# Substitutions in an antibody Fv modelled against a WXG100 family protein

The target was a WXG100 family type VII secretion target from Lachnospiraceae, possibly a single domain of it: MTSNIRLNYEKVMREAARLDGEENVFEEQVKKICGVAERLRHEWESPASAVCIQKIEQIAEEMTETRKKMQQTIELIELVATRIQHAEEETKRMAEQL

The starting Fv, numbered sequentially along each chain: VH: EVQLVESGGGLVQPGGSLRLSCAASGFTFDKYWMNWVRQAPGKGLEWVSYINKDDTYIYYADSVKGRFTISRDNAKNSLYLQMNSLRAEDTAVYYCARRTRKNVGGLFSKSLDYWGQGTLVTVSS VL: DIVMTQSPLSLPVTPGEPASISCRSSQSLSVSNGPGFVDWYLQKPGQSPQLLIYLASNRASGVPDRFSGSGSGTDFTLKISRVEAEDVGVYYCMQSLKDPTFGQGTRLEIK

Co-folded model of the target and the binder:
């Protein structure tokens, strides 16, 4: 079984760009969730509301951590794919000039 | 409107330290990679450092590596450059610059689409 | 580091005439036949640099269509179809494939 290592750079970069767009949408939802917690704090004063608000804020915090991991992954994909593809193409260019 | 305002420049002796600040407004700061670029008097542009959105990827020019530290505070919309062990060749106007988020067919541009007015650092006896 | 070499370094131009600035890199700046990772910046007298062209050929927002960029691989060109007085300044190419490096600059002057 031979390794089928093939890098379709253009498609990989398009998928990274798509994922970046989804990260932006995700962040907007986090902001909306935080807004709900803020409005509940203003409109509902009880021991029950304090618990609900705390849980909503915990969800927003977890979503923020997920967004950061998405961002880190997107940046890693772009860096690695570009470096691999460029290195292969530079090596080929230099060999063809010999 | 996008604004970047550098501050903290001044006169310092060789071996000294300075901390530059860049105040950002008019955009969502934590969505952008940020750069420092410098220009020695009468000379061309030299990239110094960049930092990604959440400070997990940080890169330096070889000429400043180990002496300069880039950082950001997204809650304060601020970018920083801590400059230690300053040398005469570090004398320059230091610009804060934003990396664009534009892409062309899925290829992300790394262009510097907005620049501040710069702050002068002079390193001399 | 990728070295960027501009020519000419000084470019006197009569208003209304075209201008052309060349930038050559020590390594290819294109990946997978994509556009080159080259930007062009203008620094007008007493001002900060401003972006003109990104990814070799795309005009930045607000940049007049008399500015155009072209090239691939290691050779890139900025053209101004009809130079105006407001175009005076120093033009820099920059590669962004790796950690950024700038060309030496081309001073465009009206003659």
């Amino acid at each position: 079984m031979t390794s089928n290592i093939r890098l379709n750079y253009e498609k990989v970069m398009r998928e990274a760009a798509r994922l970046d767009g989804e990260e932006n949408v995700f962040e907007e939802q986090v902001k909306k969730i935080c807004g709900v917690a803020e409005r509940l704090r203003h409109e509902w004063e009880s021991p029950a509301s304090a618990v609900c608000i705390q849980k909503i804020e915990q969800i927003a915090e977890e979503m923020t951590e997920t967004r950061k991991k998405m961002q880190q992954t997107i940046e890693l994909i772009e860096l690695v794919a570009t470096r691999i593809q460029h290195a292969e193409e530079e090596t080929k260019r230099m060999a063809e000039q010999l | 409107e996008v604004q970047l305002v550098e501050s903290g420049g001044g006169l310092v002796q060789p071996g000294g330290s300075l901390r530059l600040s860049c105040a950002a407004s008019g955009f969502t700061f934590d969505k952008y990679w940020m750069n420092w670029v410098r220009q020695a008097p009468g000379k061309g542009l030299e990239w110094v450092s960049y930092i990604n959105k959440d400070d997990t990827y940080i890169y330096y020019a070889d000429s400043v590596k180990g002496r300069f530290t880039i950082s950001r505070d997204n809650a304060k919309n601020s970018l920083y450059l801590q400059m230690n062990s300053l040398r005469a060749e570090d004398t320059a106007v230091y610009y804060c610059a934003r990396r664009t988020r534009k892409n062309v067919g899925g290829l992300f541009s790394k262009s510097l689409d907005y620049w501040g007015q710069g702050t002068l650092v002079t390193v001399s006896s | 580091d990728i070295v960027m070499t501009q020519s000419p370094l000084s470019l006197p131009v009569t208003p209304g005439e075209p201008a052309s600035i060349s930038c050559r890199s020590s390594q290819s700046l294109s990946v997978s036949n994509g556009p080159g990772f080259v930007d062009w910046y203008l620094q007008k007298p007493g001002q900060s640099p401003q972006l003109l062209i990104y990814l070799a050929s795309n005009r930045a927002s607000g940049v007049p269509d008399r500015f155009s960029g072209s090239g691939s691989g290691t050779d890139f060109t900025l053209k101004i179809s009809r130079v105006e007085a407001e175009d005076v300044g120093v033009y820099y190419c920059m590669q962004s494939l790796k950690d950024p490096t700038f060309g030496q600059g081309t001073r465009l002057e009206i003659k």

All structures and effects on binding described here came from computation, and none was measured.

## CDR-H2 and CDR-L1

The first mutant, VH T56L, replaced a threonine that only grazed the target's Gln72. It was predicted to leave binding about unchanged. The leucine packed against Gln72, but a hydrocarbon side chain probably gained little from so polar a partner. The starting design remained the template, the best design so far.

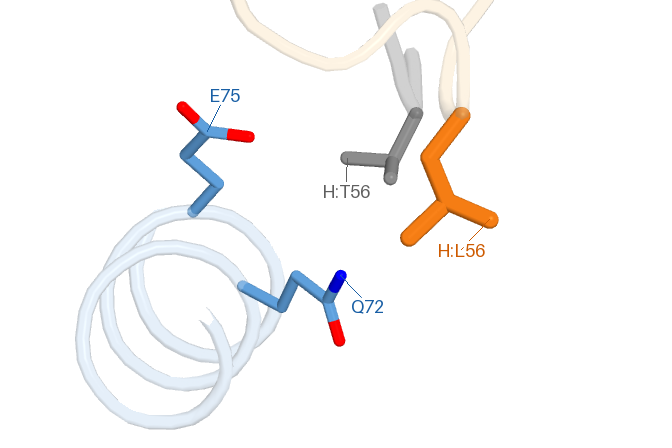
VH T56L beside Gln72 and Glu75, with the old side chain in gray, the new one in orange and target residues in blue. Each close-up shows one of several predicted models, with close polar atoms joined by dashes; only those that persist from model to model count as bonds in the text.

VL V31I lengthened a valine that rested on the target's Tyr9, Gln85 and His86. No appreciable change in affinity was expected. Isoleucine kept those partners and reached Thr82, while neighboring VL Ser32 traded packing on Tyr9 for a side-chain hydrogen bond to Glu89. Gains and losses may have cancelled, and valine stayed.

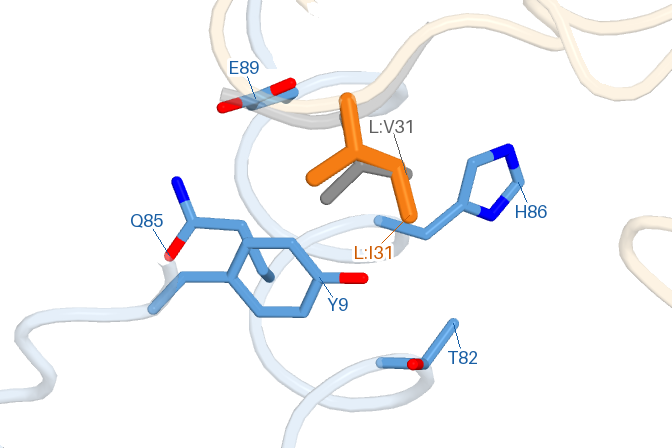
VL V31I with target Tyr9, Thr82, Gln85, His86 and Glu89.

VH Y57F removed the hydroxyl from a tyrosine lying against the target's Glu75. The substitution was computed to be neutral and was not kept. The ring packed on Leu76 instead, suggesting that the hydroxyl had contributed little.

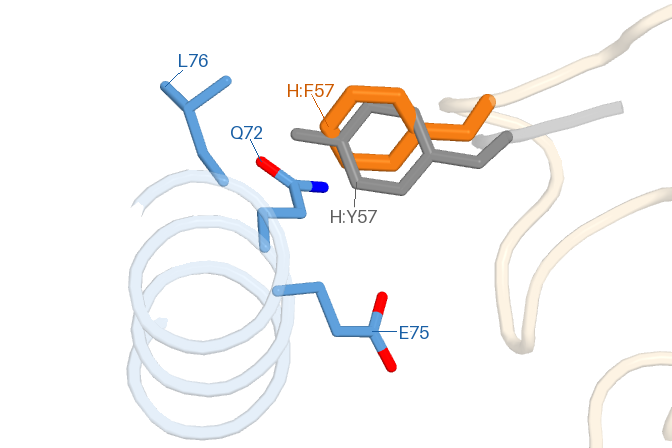
VH Y57F with target Gln72, Glu75 and Leu76.

## CDR-H3 and its neighboring loops

VH L107W put tryptophan in place of a leucine that packed on the target's Tyr9. It was predicted to diminish binding sharply, so leucine was retained. The mutant could not be placed reliably on the target. The large indole may have crowded the site or distorted the loop.

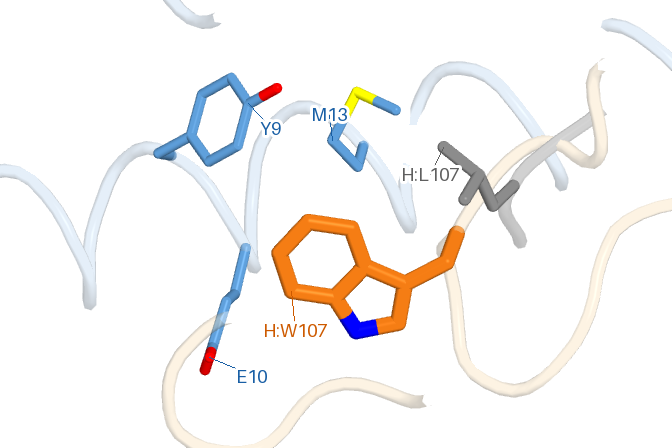
VH L107W with target Tyr9, Glu10 and Met13.

The next mutant combined VH G105A, at a glycine with no consistent target contact, and VL L97Y, at a leucine touching the target's His86. The pair was computed to be unfavorable and was dropped. Its binding geometry was uncertain, leaving either a stiffer CDR-H3 or excess bulk near His86 as a possible cause.

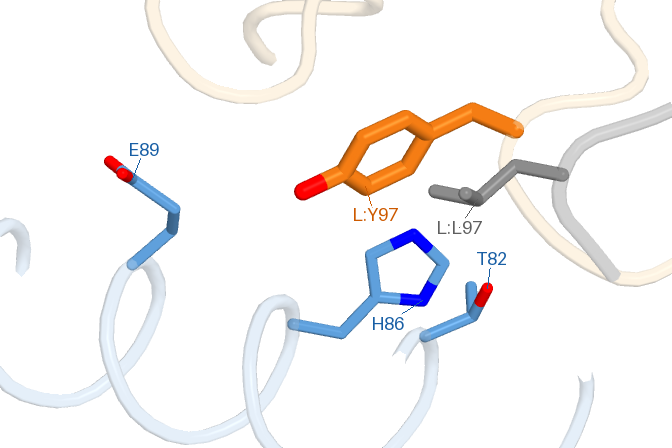
VL L97Y with target Thr82, His86 and Glu89.

VH D54L and VH T56S came together. The aspartate sat near the like-charged Glu75 of the target, and the threonine skimmed Gln72. A large reduction in affinity was expected, and the template stood. No dependable complex emerged. Removing a repulsion might seem helpful, but aspartate often stabilizes loop turns, a role leucine could have failed to fill.

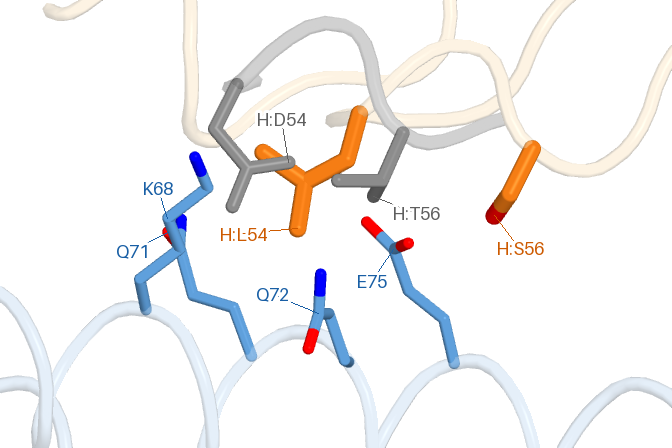
VH D54L and VH T56S with target Lys68, Gln71, Gln72 and Glu75.

VH Y59H changed a tyrosine that brushed the target's Leu79, while VH R101D changed an arginine hydrogen-bonded to Asn24. Together they were predicted to diminish binding greatly, and neither was adopted. The model settled on no clear arrangement. Charge reversal near the target's acidic Asp20 and Glu23 was a plausible cause, although the histidine could not be excluded.

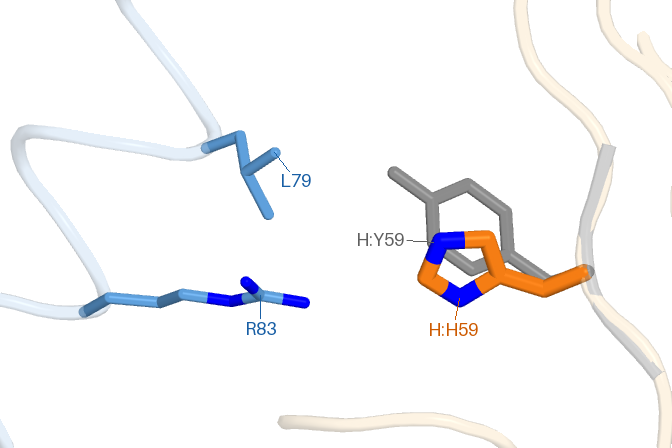
VH Y59H, overlaid on the template's pose, with target Leu79 and Arg83.

## The CDR-L1 edge and the Gln71 region

VH T56S, at the threonine beside the target's Gln72, was next paired with VL S28L, at a serine whose backbone hydrogen-bonded to His86 and Glu90. This mutant was expected to enhance affinity and became the template. VL Leu28 preserved the backbone bonds and added packing on Glu89 and Arg93, whose side chains offer hydrocarbon stretches beneath their charged tips. VL Ser26 also gained a backbone bond to Arg93. VH Ser56 still hardly touched Gln72, so the leucine seemed the likelier contributor, though it was not tested alone. The tolerance of serine here also cast suspicion on VH D54L in the earlier pair.

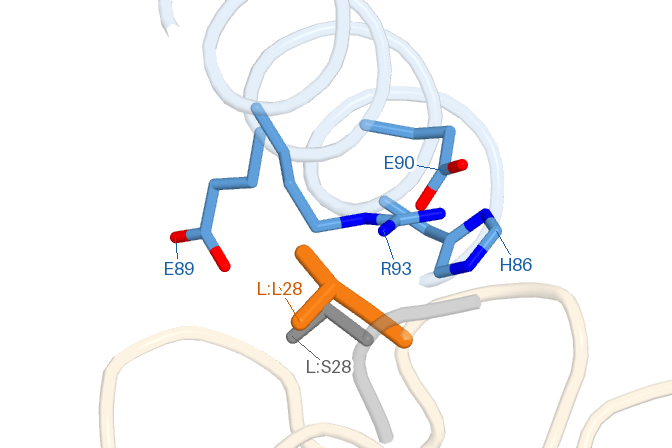
VL S28L with target His86, Glu89, Glu90 and Arg93.

VH L107Y was combined with VL S32I. The leucine now lay lightly against the target's Tyr9 and Met13, and the serine packed on Tyr9 and bonded to Glu89 through both backbone and side chain. The combination was computed to be highly unfavorable and was discarded. No trustworthy pose was found. Tyrosine may have crowded the site as proposed for tryptophan, and isoleucine could not supply the serine's hydroxyl.

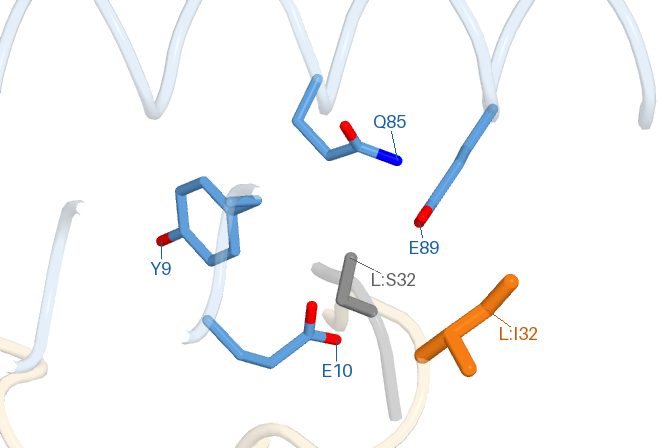
VL S32I, overlaid on the template's pose, with target Tyr9, Glu10, Gln85 and Glu89.

VH K53N shortened a lysine that packed on the target's Gln71 and formed a salt bridge with Glu75. Binding was predicted to get a boost, and this mutant became the template. Asparagine gave up the salt bridge but both packed on and hydrogen-bonded to Gln71. Nearby, VH Asp30 gained salt bridges to Arg67 and Lys68, and the VH Lys31 backbone bonded to Gln71. A short, neutral amide probably let CDR-H1 settle against this basic stretch.

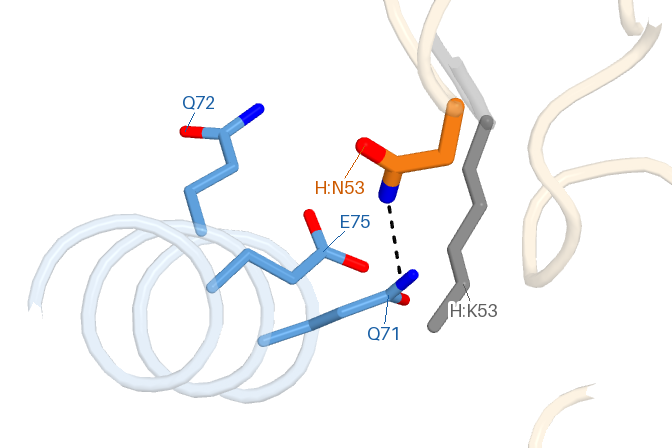
VH K53N with target Gln71, Gln72 and Glu75.

## The hydrophobic patch and its polar surroundings

VH F108Y added a hydroxyl to a ring nestled among the target's Met13, Ala16, Ala17, Asp20, Ile74 and Glu78. Small as it was, the substitution was expected to reduce affinity severely, and phenylalanine stayed. Tyrosine hydrogen-bonded to Asp20 but lost the packing on Met13, Ala16, Ala17 and Ile74. The hydroxyl apparently drew the ring out of its hydrophobic seat, at a cost the new bond could not repay.

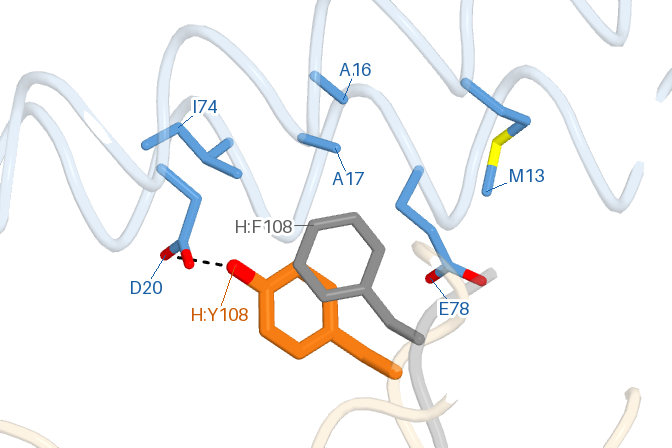
VH F108Y with target Met13, Ala16, Ala17, Asp20, Ile74 and Glu78.

VH N52H, at an asparagine that by then had no persistent target contact, accompanied VL S32T, at the serine touching the target's Tyr9 and Glu89. The pair was computed to be strongly unfavorable and was set aside. With the pose unresolved, contacts offered no explanation, and either substitution could have been responsible.

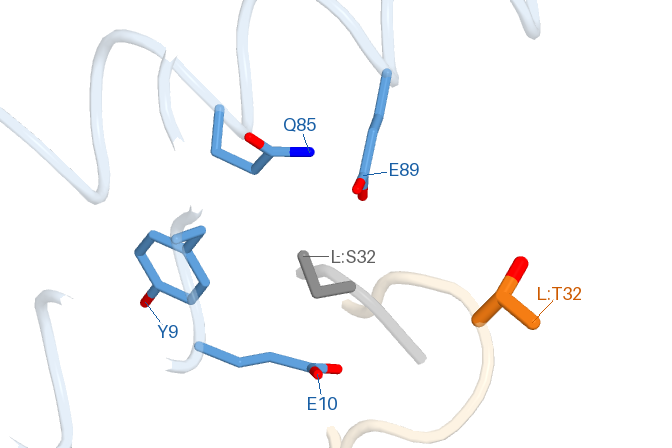
VL S32T, overlaid on the template's pose, with target Tyr9, Glu10, Gln85 and Glu89.

VH K31L replaced a lysine that salt-bridged the target's Glu27, packed on Glu27 and Arg67, and bonded to Gln71 through its backbone. Alongside it, VL L28S reverted the leucine lying on Glu89 and Arg93. Predicted binding was greatly diminished, so the template was unchanged. The complex could not be modelled with confidence, perhaps because a charge pair and a packing contact were removed at once.

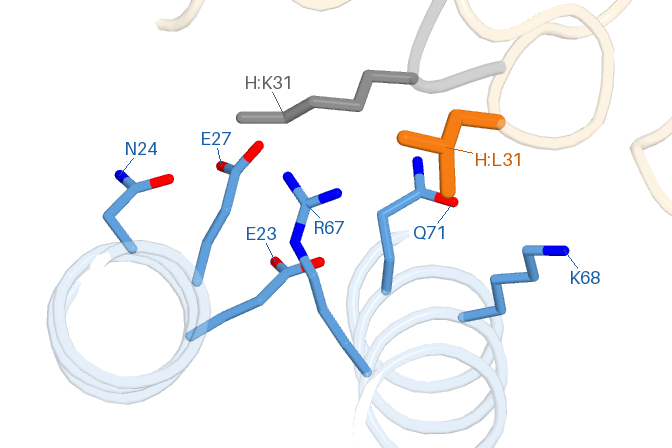
VH K31L with target Glu23, Asn24, Glu27, Arg67, Lys68 and Gln71.

VH S56Y and VL S32W exchanged serines for aromatics, the former at the fringe of the target's Gln72 and the latter against Tyr9 and Glu89. Affinity was expected to be much reduced, and both serines were kept. The tyrosine still scarcely met Gln72, whereas the tryptophan held the earlier contacts and added Glu10 and Gln85. These contacts did not explain the loss. Every replacement of VL Ser32 had fared badly, hinting at a need for a small residue, but each had come with another substitution.

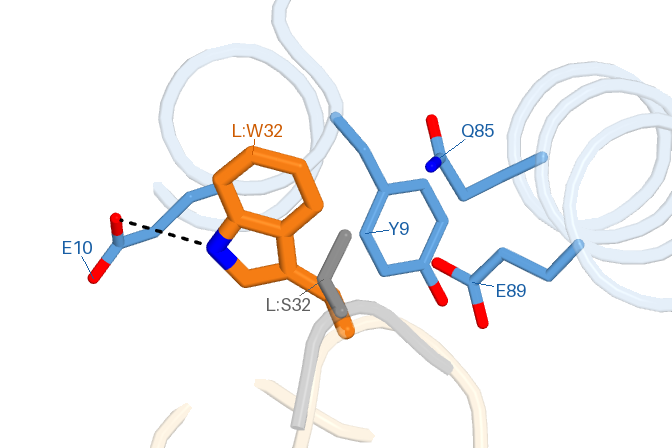
VL S32W with target Tyr9, Glu10, Gln85 and Glu89.

## The heavy-chain loops across the target's helices

VH K31R altered the lysine paired with the target's Glu27, and VH G106F altered a glycine that just reached Met13 and Ala17. The mutant was computed to be favorable and took over as the template. Arginine shifted the salt bridge to Glu23, hydrogen-bonded to Asn24, and kept the packing on Glu27 and Arg67 and the backbone bond to Gln71, despite lying near Arg67's like charge. Phenylalanine spread over Tyr9, Glu10, Met13 and Arg14. The broader polar reach, the extra buried surface, or both could have helped.

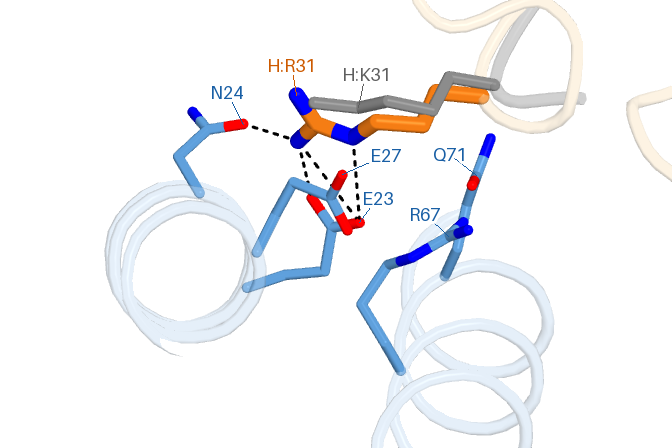
VH K31R with target Glu23, Asn24, Glu27, Arg67 and Gln71.

VH R31S then shortened the arginine spanning the target's Glu23, Asn24, Glu27 and Arg67. It was predicted to diminish binding, and arginine remained. Serine hydrogen-bonded to Arg67 and kept the backbone bond to Gln71, but lost the other partners. The salt bridges from VH Asp30 to Arg67 and from VH Arg101 to Asp20 also disappeared. A long, positive side chain thus appeared to suit this position.

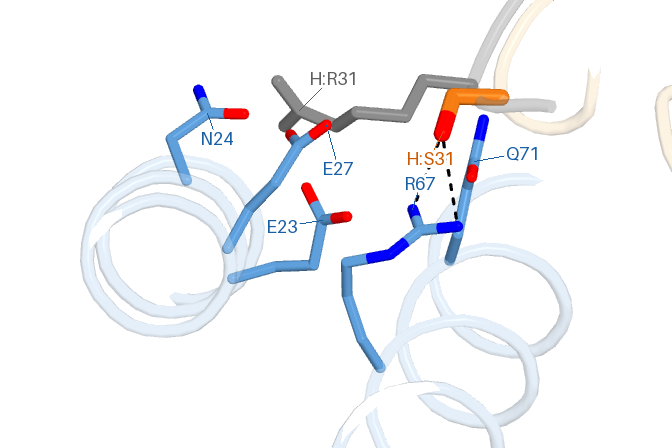
VH R31S with target Glu23, Asn24, Glu27, Arg67 and Gln71.

VH N53K reverted the asparagine bonded to the target's Gln71, while VH F106E replaced the ring covering Tyr9, Glu10, Met13 and Arg14. This pair was expected to reduce affinity substantially and was not carried forward. Lysine salt-bridged Glu75 and glutamate salt-bridged Arg14, but the packing on Tyr9 and Glu10 vanished, as did VH Arg101's bridges to Asp20 and Glu23. The new charge pairs probably could not offset those losses, and lysine had already compared poorly with asparagine.

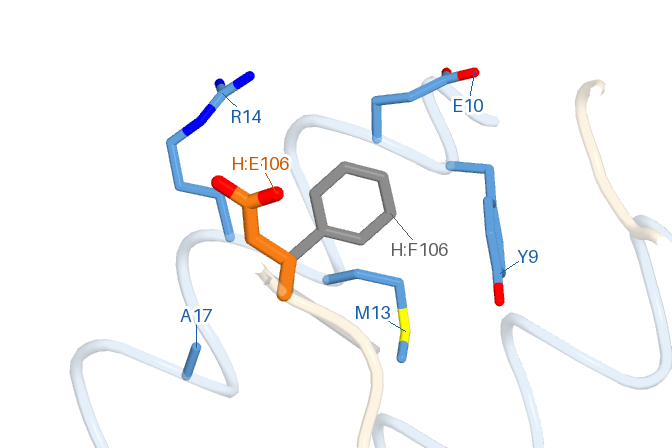
VH F106E with target Tyr9, Glu10, Met13, Arg14 and Ala17.

VH W33Y changed a tryptophan that packed on and hydrogen-bonded to the target's Glu75, and VH Y57T changed a tyrosine only loosely touching Leu76 and Leu79. Together they were predicted to boost binding, and both entered the template. VH Tyr33 still packed on Glu75 but bonded to the Gln71 backbone, while the threonine made no lasting contact. VH Asn53 gained hydrogen bonds to Gln72 and the Lys68 backbone. Smaller side chains may have allowed a closer approach, though neither substitution was isolated.

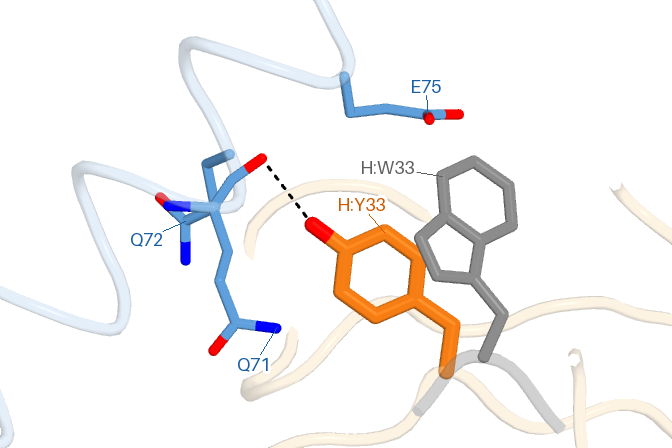
VH W33Y with target Gln71, Gln72 and Glu75.

## The whole interface

That mutant was the best overall, with a confidently modelled interface and much higher expected affinity than the starting design. It carried VH K31R, W33Y, K53N, T56S, Y57T and G106F, together with VL S28L.

Its sequence was: VH: EVQLVESGGGLVQPGGSLRLSCAASGFTFDRYYMNWVRQAPGKGLEWVSYINNDDSTIYYADSVKGRFTISRDNAKNSLYLQMNSLRAEDTAVYYCARRTRKNVGFLFSKSLDYWGQGTLVTVSS VL: DIVMTQSPLSLPVTPGEPASISCRSSQLLSVSNGPGFVDWYLQKPGQSPQLLIYLASNRASGVPDRFSGSGSGTDFTLKISRVEAEDVGVYYCMQSLKDPTFGQGTRLEIK

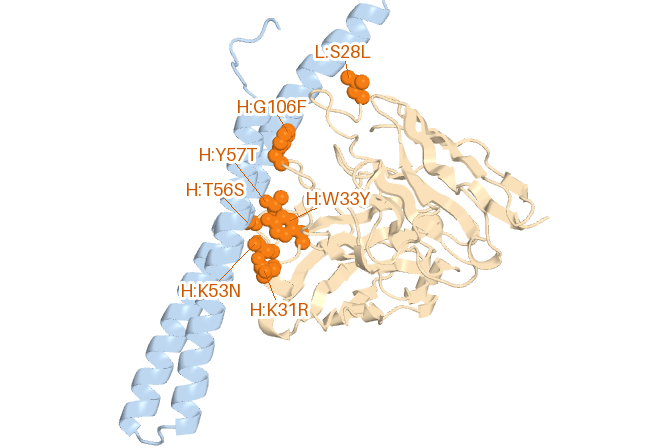
The final complex, with the target in pale blue, the binder in pale orange and side chains that differ from the start as orange spheres.

The predictions favored a nonpolar CDR-H3 tip, with VH Phe108 seated among the target's Met13, Ala16, Ala17 and Ile74, VH Phe106 over Met13 and Arg14, and leucine between them. Around it they favored matched charges: VH Arg31 and Arg101 facing Glu23 and Asn24, and VH Asp30 facing Arg67. The untested VH Arg99 and Lys110 paired with Glu75 and Glu78.

Along the target's Lys68 to Glu75, the models preferred compact hydrogen-bonding residues, notably VH Asn53, accompanied by VH Tyr33, Asp54 and Ser56. From Gln85 to Arg93, they preferred CDR-L1 backbone bonds supported by aliphatic packing from VL Leu28 and Val31.

The clearest things to avoid were a hydroxyl on VH Phe108, a bulky aromatic at VH position 107 and a short side chain at VH position 31. Paired substitutions argued more tentatively against acids at VH positions 101 and 106, leucine at VH position 54 and enlargement of VL Ser32. A new hydrogen bond or salt bridge was not favored when it came at the expense of hydrophobic packing.